The binder, an antibody Fv, covers a patch of strands and adjoining loops on a DUF6514 family protein from Cellulosilyticum, where aromatic side chains lie among charged ones. The sequence shown may be one domain of that protein.

Target: MTIEKVLVGKNDLPLGTVNYYMIKKLGYYGEDFYGVEVAESSSDQMTSHIEYFSENAAEANELVTALYKNSVSGVHLQEVIDELIH

Starting Fv: VH: EVKLLESGPGLVAPSESLSITCTISGFSLTANSVSWIRQPPGKGLEWLGVIFLVGNTKFNSLFKSRLSITRDNSKSQVFLEMDSLQTDDTAMYYCAKEDEDSLPLYWGQGTSVTVSS VL: EIVMTQSPKFMSTSIGDRVNITCKATQNVDDYVTWYQQKPGQSPQALIFLASNRHTGVPARFTGSGSGTDFTLTINNVKSEDLADYFCLQHKTLPLTFGSGTKLEIK

A model of the two together, with the target as the first chain:
């Protein structure tokens, strides 16, 4: 499957950065699945949290933008997405 | 360890609705698809539909007007609803986790549903 | 909808025999065929995926072959634990469709 990835926003902090990407993958039957990657990096660590949640690019962009603007951490990503989409 | 467990009503009267709950563990519903398959007594397997990782669904056209598949990610549950049951809907009903090739790979033990007056 | 025509419907065999079970698809499915084993009282379990690849833990006496429309599951040196129903599945296109099944009995 091909993954597409577009930076939506970035929070630069004294000890590291948090990048918010809108991502896309193809489903087995050619579906477009959109999601978010929250990539948290520091001087000696890099973590990534990925959740796919929509077939709609505009809906995904709005949600990823909201995650970025509210500085949602990767460890809370699934819970926050479930609440926002639900 | 991947597990799925179906829970259903056992006996349903004709023309009534069926509701089956699939409770899963060992995988995430937001990262994996779940299919529903049934097996009438002494017969082969019939694919009913799938819910994909983003929550969209596809149904077998033979059942499409009667089926609904939904989920509750926080409870790790997938729900099958089927309307207007008739006696030929009597079957063992399974939920299954699909792999990346849309192959039903890990199956529940199934729940028996009998449609009878 | 792609119909999977499976044969035979029933087979009675002896320990040590070789068994062939076939599935024919009404359209090209490339190699997107899986063979399942369903032992009495159990749910189906995958044996062979992508026409010829054994699933983890499946004995080498189970082999799959074919591509396109014609597929064969071969069981060499049949053992008593092979008593089961066997089903093919195509998963190239929705809806997923299964063969009607083969009941294998051991004499």
């Amino acid at each position: 499957m091909t993954i597409e990835k577009v930076l939506v926003g970035k929070n630069d902090l004294p000890l590291g950065t948090v990048n918010y990407y809108m991502i896309k993958k193809l489903g087995y039957y050619g579906e477009d699945f959109y999601g978010v990657e929250v990539a948290e990096s520091s001087s000696d660590q890099m973590t990534s949290h990925i959740e796919y949640f929509s077939e709609n690019a505009a809906e995904a962009n709005e949600l990823v933008t909201a995650l970025y603007k509210n500085s949602v951490s990767g460890v809370h990503l699934q819970e926050v997405i479930d609440e926002l989409i639900h | 360890e991947v597990k799925l467990l179906e829970s259903g009503p056992g006996l349903v009267a004709p023309s009534e609705s069926l509701s089956i709950t699939c409770t899963i563990s060992g995988f995430s519903l937001t990262a994996n698809s779940v299919s529903w398959i049934r097996q009438p007594p002494g017969k082969g397997l019939e694919w009913l539909g799938v819910i994909f990782l983003v929550g969209n669904t596809k149904f077998n056209s033979l059942f499409k007007s009667r089926l609904s598949i939904t989920r509750d990610n926080s409870k790790s549950q997938v729900f099958l609803e089927m309307d207007s049951l008739q006696t030929d809907d009597t079957a063992m009903y399974y939920c299954a986790k699909e792999d990346e090739d849309s192959l039903p790979l890990y199956w529940g033990q199934g729940t028996s549903v009998t449609v009878s007056s | 909808e792609i119909v999977m025509t499976q044969s035979p419907k029933f087979m009675s065999t002896s320990i040590g025999d070789r068994v062939n079970i076939t599935c024919k698809a009404t359209q090209n499915v490339d190699d997107y065929v899986t063979w399942y084993q369903q032992k009495p009282g159990q749910s189906p379990q995958a044996l062979i995926f992508l026409a010829s690849n054994r699933h983890t833990g499946v004995p080498a006496r189970f082999t799959g072959s074919g591509s396109g429309t014609d597929f064969t599951l071969t069981i060499n040196n049949v053992k008593s634990e092979d008593l089961a129903d066997y089903f093919c599945l195509q998963h190239k296109t929705l809806p997923l469709t299964f063969g009607s099944g083969t009941k294998l009995e051991i004499k």

All structures and outcomes here are computed, not measured. Binder residues carry H: (heavy chain) or L: (light chain), and target residues have no prefix. Numbering is sequential along each chain rather than by an antibody scheme. Each mutant is compared with the parent sequence, the best design up to that point.

## Mutant 1: H:L53F

With H:L53F, the binder is predicted to hold the target far less firmly. In CDR-H2, H:L53 rests against the strand residues K25, F33 and Y52. The mutant cannot be placed reliably, so a poor fit of the larger, rigid ring is only an inference.

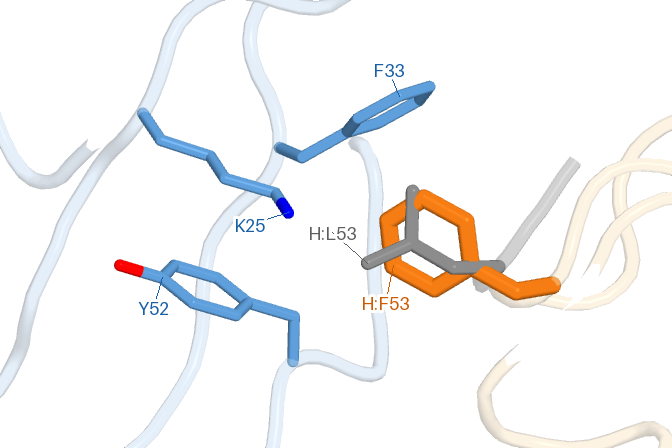
H:L53F beside K25, F33 and Y52, with the old side chain gray, the new one orange and target residues blue. The close-ups each come from a single predicted structure, whose polar contacts are dashed; some don't hold up in repeat predictions, and the text doesn't count them.

## Mutant 2: H:V54I

The computed effect of H:V54I is affinity-reducing. H:V54, also in CDR-H2, nestles against F33, Y52, F53 and S54. Isoleucine adds just a methylene group, which suggests that space is tight, although no dependable model of the mutant shows this.

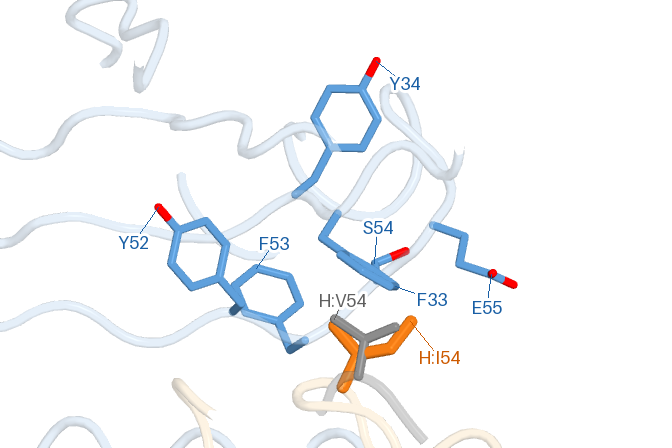
H:V54I with F33, Y52, F53 and S54.

## Mutant 3: L:L94F

Introducing L:L94F is expected to lower binding sharply. L:L94 in CDR-L3 lies against Y29 on a target loop. The mutant's binding mode is uncertain, but since phenylalanine is also hydrophobic, shape probably matters here.

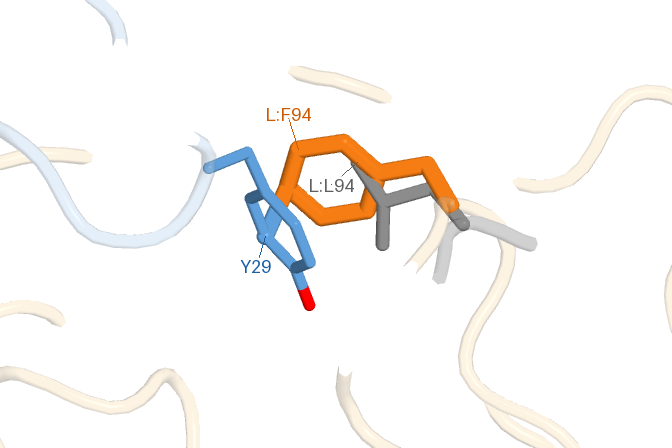
L:L94F beside Y29.

## Mutant 4: H:K58R and L:Y32R

When H:K58R and L:Y32R are made together, predicted binding goes up. In CDR-H2, H:K58 has no steady partner, whereas H:R58 grazes E31. In CDR-L1, L:Y32 packs against Y28, whereas L:R32 hydrogen-bonds to it. L:H91 meanwhile loses a hydrogen bond to Y28 but keeps its backbone bond. Neither edit can be credited alone, and both enter the parent sequence.

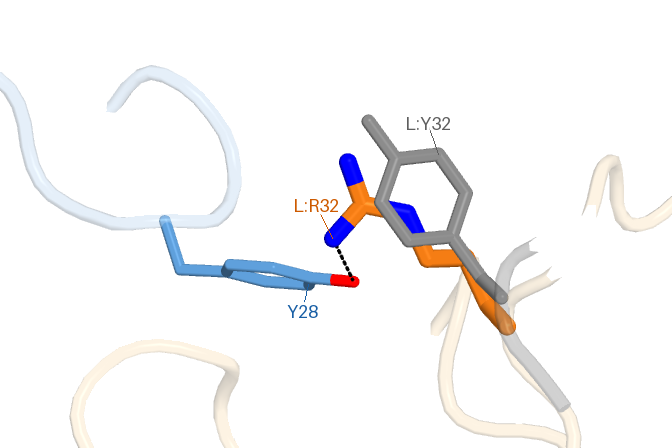
L:Y32R beside Y28.

## Mutant 5: H:L53Y

With H:L53Y, the modelled hold on the target is much weaker. Tyrosine still meets K25 and F33 and adds a hydrogen bond to K25, but leucine's contact with Y52 disappears, as does the hydrogen bond from H:T30 to E51. Taken with H:L53F, this suggests that the site suits a branched aliphatic side chain better than a ring.

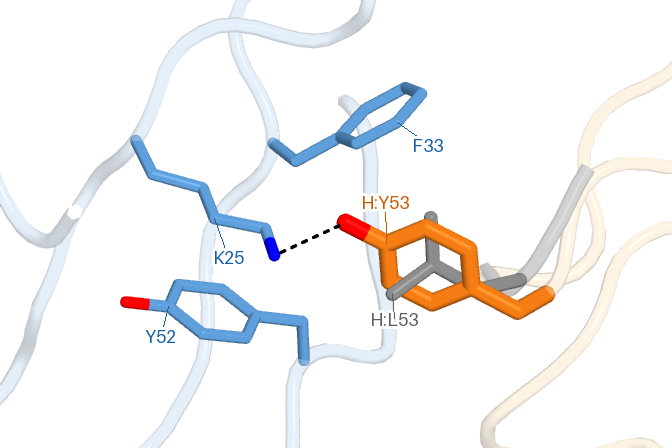
H:L53Y with K25, F33 and Y52.

## Mutant 6: H:F52Y

H:F52Y is predicted to be strongly affinity-reducing. In the starting model, H:F52 of CDR-H2 sits against Y29 and F33. The added hydroxyl may be costly to bury there, but the mutant yields no trustworthy structure to check.

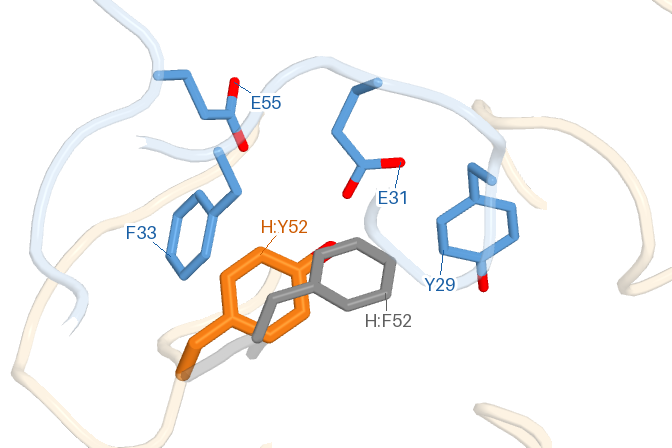
H:F52Y among Y29, E31, F33 and E55.

## Mutant 7: H:F52R and H:S102F

Introducing H:F52R with H:S102F greatly lowers computed binding. The first edit puts a charge in place of a ring next to F33. The second enlarges a CDR-H3 serine lying against Y28 and Y29. Either could be disruptive, and the mutant's placement is too uncertain to say which.

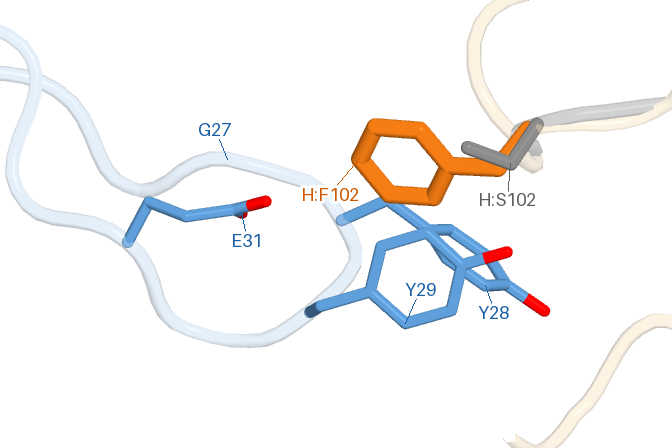
H:S102F laid onto the earlier design's pose, with G27, Y28, Y29 and E31.

## Mutant 8: L:H91S

If L:H91S is made, predicted binding rises. In CDR-L3, the backbone hydrogen bond between L:H91 and Y28 gives way to one between L:S91 and Y29. Elsewhere, H:F52 gains contact with E31, and H:R58 forms a salt bridge to it. H:D101 and H:S102 leave Y28, and framework residue H:N73 loses a hydrogen bond to D82. The smaller side chain may let the target loop settle differently between the chains. The edit is carried forward.

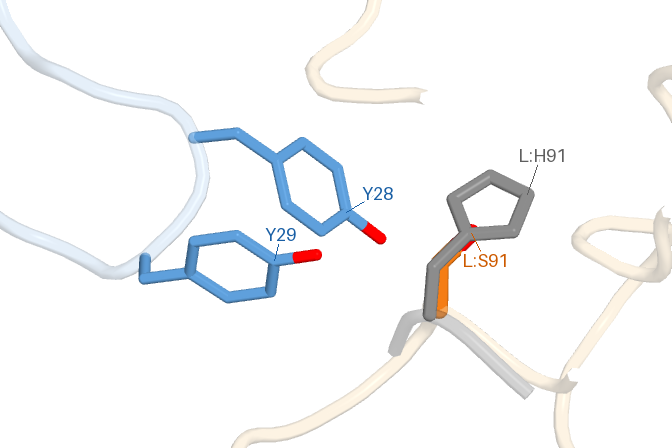
L:H91S beside Y28 and Y29.

## Mutant 9: H:F52H

With H:F52H, the binder is expected to hold the target less firmly. Phenylalanine contacts Y29, E31 and F33. Histidine keeps E31 and F33 and hydrogen-bonds to E31, but loses Y29. The new bond apparently does not make up for a smaller, more polar ring.

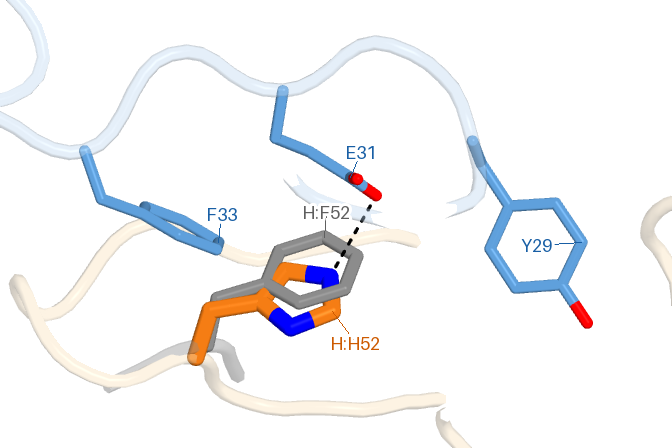
H:F52H with Y29, E31 and F33.

## Mutant 10: L:R32T

L:R32T is modelled as affinity-reducing. In the current parent sequence, L:R32 lies along Y28, which threonine scarcely reaches. H:S102 regains contact with Y28, but this seems a poor substitute for a long side chain at L:32.

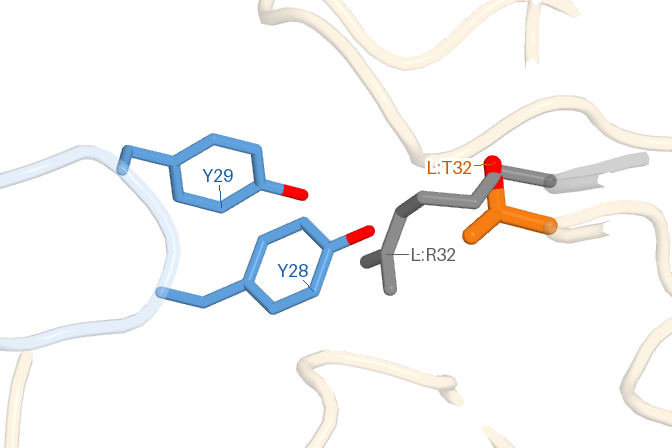
L:R32T beside Y28 and Y29.

## Mutant 11: H:N56S

Introducing H:N56S raises predicted binding. In the parent sequence, H:N56 of CDR-H2 only packs against E55, whereas serine also hydrogen-bonds to it, plausibly because its short side chain positions a hydroxyl well for this acidic residue. The H:R58 salt bridge moves from E31 to E55, H:L53 regains K25, H:N73 bonds to D82 again, and H:F52 loses Y29. The benefit may be spread across these shifts. The edit joins the parent sequence.

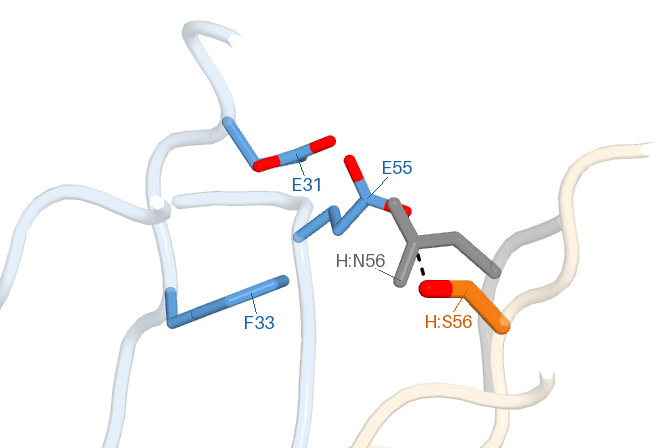
H:N56S with E31, F33 and E55.

## Mutant 12: H:S56V and H:S102R

When H:S56V and H:S102R are combined, computed binding falls steeply. Valine lacks a hydroxyl to offer E55, and arginine brings bulk and charge where serine touches Y29. No reliable complex emerges, and the two effects cannot be separated.

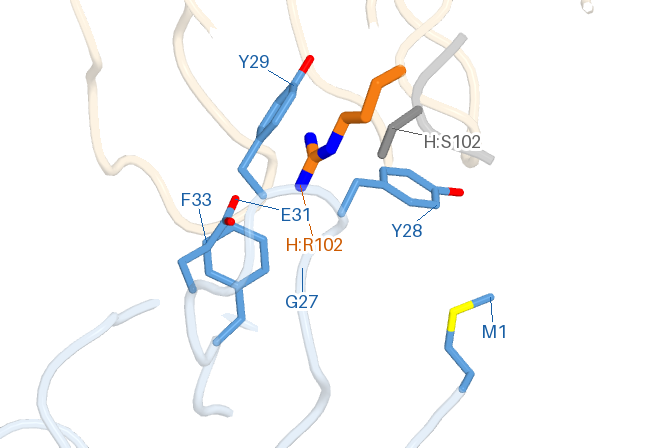
H:S102R with nearby target residues, including Y28, Y29 and E31.

## Mutant 13: L:L94N

With L:L94N, the predicted grip on the target is far looser. Unlike leucine against Y29, asparagine finds no lasting contact. The bonds from L:S91 to Y29 and from H:N73 to D82 also vanish. New contacts from H:F52 to Y29 and H:L103 to Y28, and a hydrogen bond from H:E98 to Y29, do not compensate. Together with L:L94F, this implies that both the shape and the hydrophobicity of leucine matter.

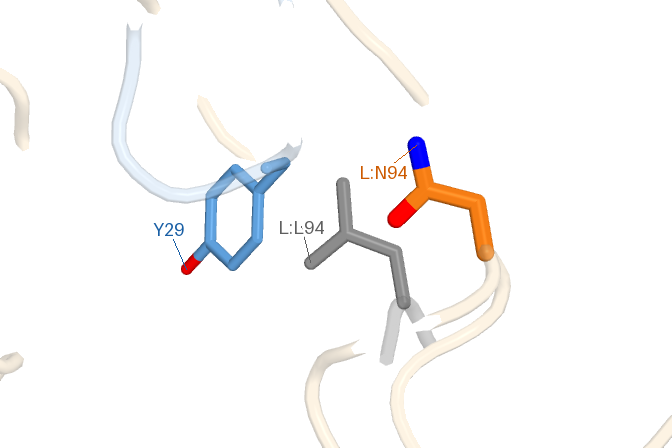
L:L94N beside Y29.

## Mutant 14: H:T30N

The computed effect of H:T30N is roughly affinity-neutral. H:T30 in CDR-H1 now hydrogen-bonds to Q78 on a target helix, whereas asparagine simply rests against it. That bond appears to contribute little, and the parent sequence is unchanged.

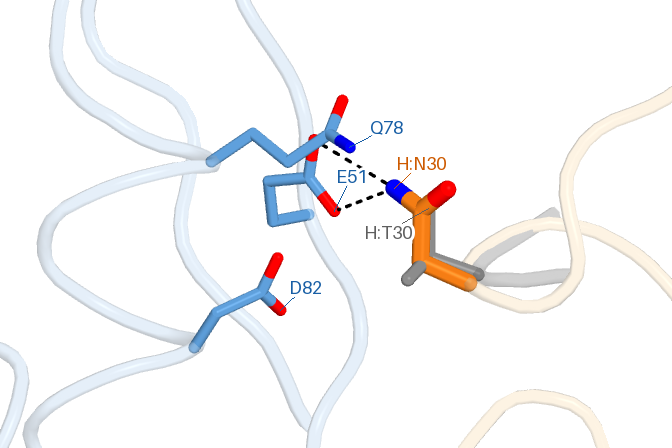
H:T30N with E51, Q78 and D82.

## Mutant 15: H:F52W

Introducing H:F52W is expected to leave binding about the same. Tryptophan keeps phenylalanine's contacts with E31 and F33 and also reaches Y29. Its tolerance suggests that polarity, more than size, underlies the tyrosine and histidine results, although those come from earlier parent sequences. H:F52 is retained.

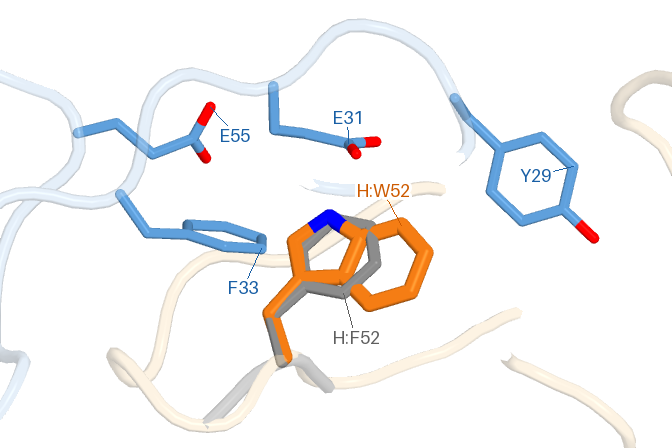
H:F52W among Y29, E31, F33 and E55.

## Mutant 16: H:T30S

If H:T30S is made, predicted binding stays essentially level. Serine gives up the hydrogen bond to Q78 and only brushes E51, Y52 and Q78, again pointing to a permissive position. The edit is not kept.

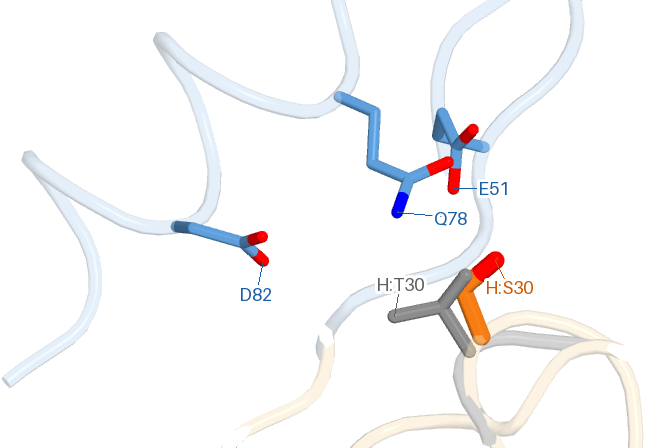
H:T30S with E51, Q78 and D82.

## The final design and what the target favors

The best design carries H:N56S, H:K58R, L:Y32R and L:H91S. Its interface is modelled with confidence, and it is predicted to bind far better than the starting Fv.

Final Fv: VH: EVKLLESGPGLVAPSESLSITCTISGFSLTANSVSWIRQPPGKGLEWLGVIFLVGSTRFNSLFKSRLSITRDNSKSQVFLEMDSLQTDDTAMYYCAKEDEDSLPLYWGQGTSVTVSS VL: EIVMTQSPKFMSTSIGDRVNITCKATQNVDDRVTWYQQKPGQSPQALIFLASNRHTGVPARFTGSGSGTDFTLTINNVKSEDLADYFCLQSKTLPLTFGSGTKLEIK

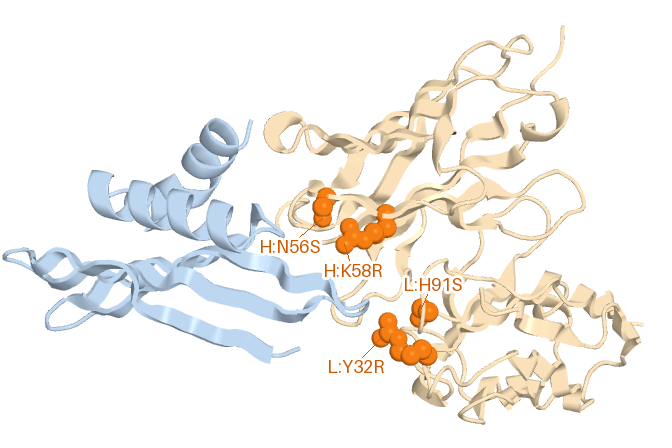
The final complex, with the target pale blue, the binder pale orange and side chains that differ from the start as orange spheres.

The predictions favor a closely fitted hydrophobic CDR-H2 over the strands around F33: phenylalanine or tryptophan at H:52, leucine at H:53 and valine at H:54. Next to this core, E55 is well served by a small hydrogen-bond donor at H:56 and by arginine at H:58, although that arginine is tested only alongside L:Y32R. At the Y28–Y29 loop, the models favor a long side chain such as arginine at L:32, a small serine at L:91 and leucine at L:94. H:30 accepts threonine, serine or asparagine.

The predictions argue against rings at H:53, extra bulk at H:54, tyrosine or histidine at H:52, a short side chain at L:32, and aromatic or polar replacements at L:94. Large residues at H:102 are also suspect, though they appear only in double mutants. An added hydrogen bond is not expected to help when it costs packing against the target's aromatic residues.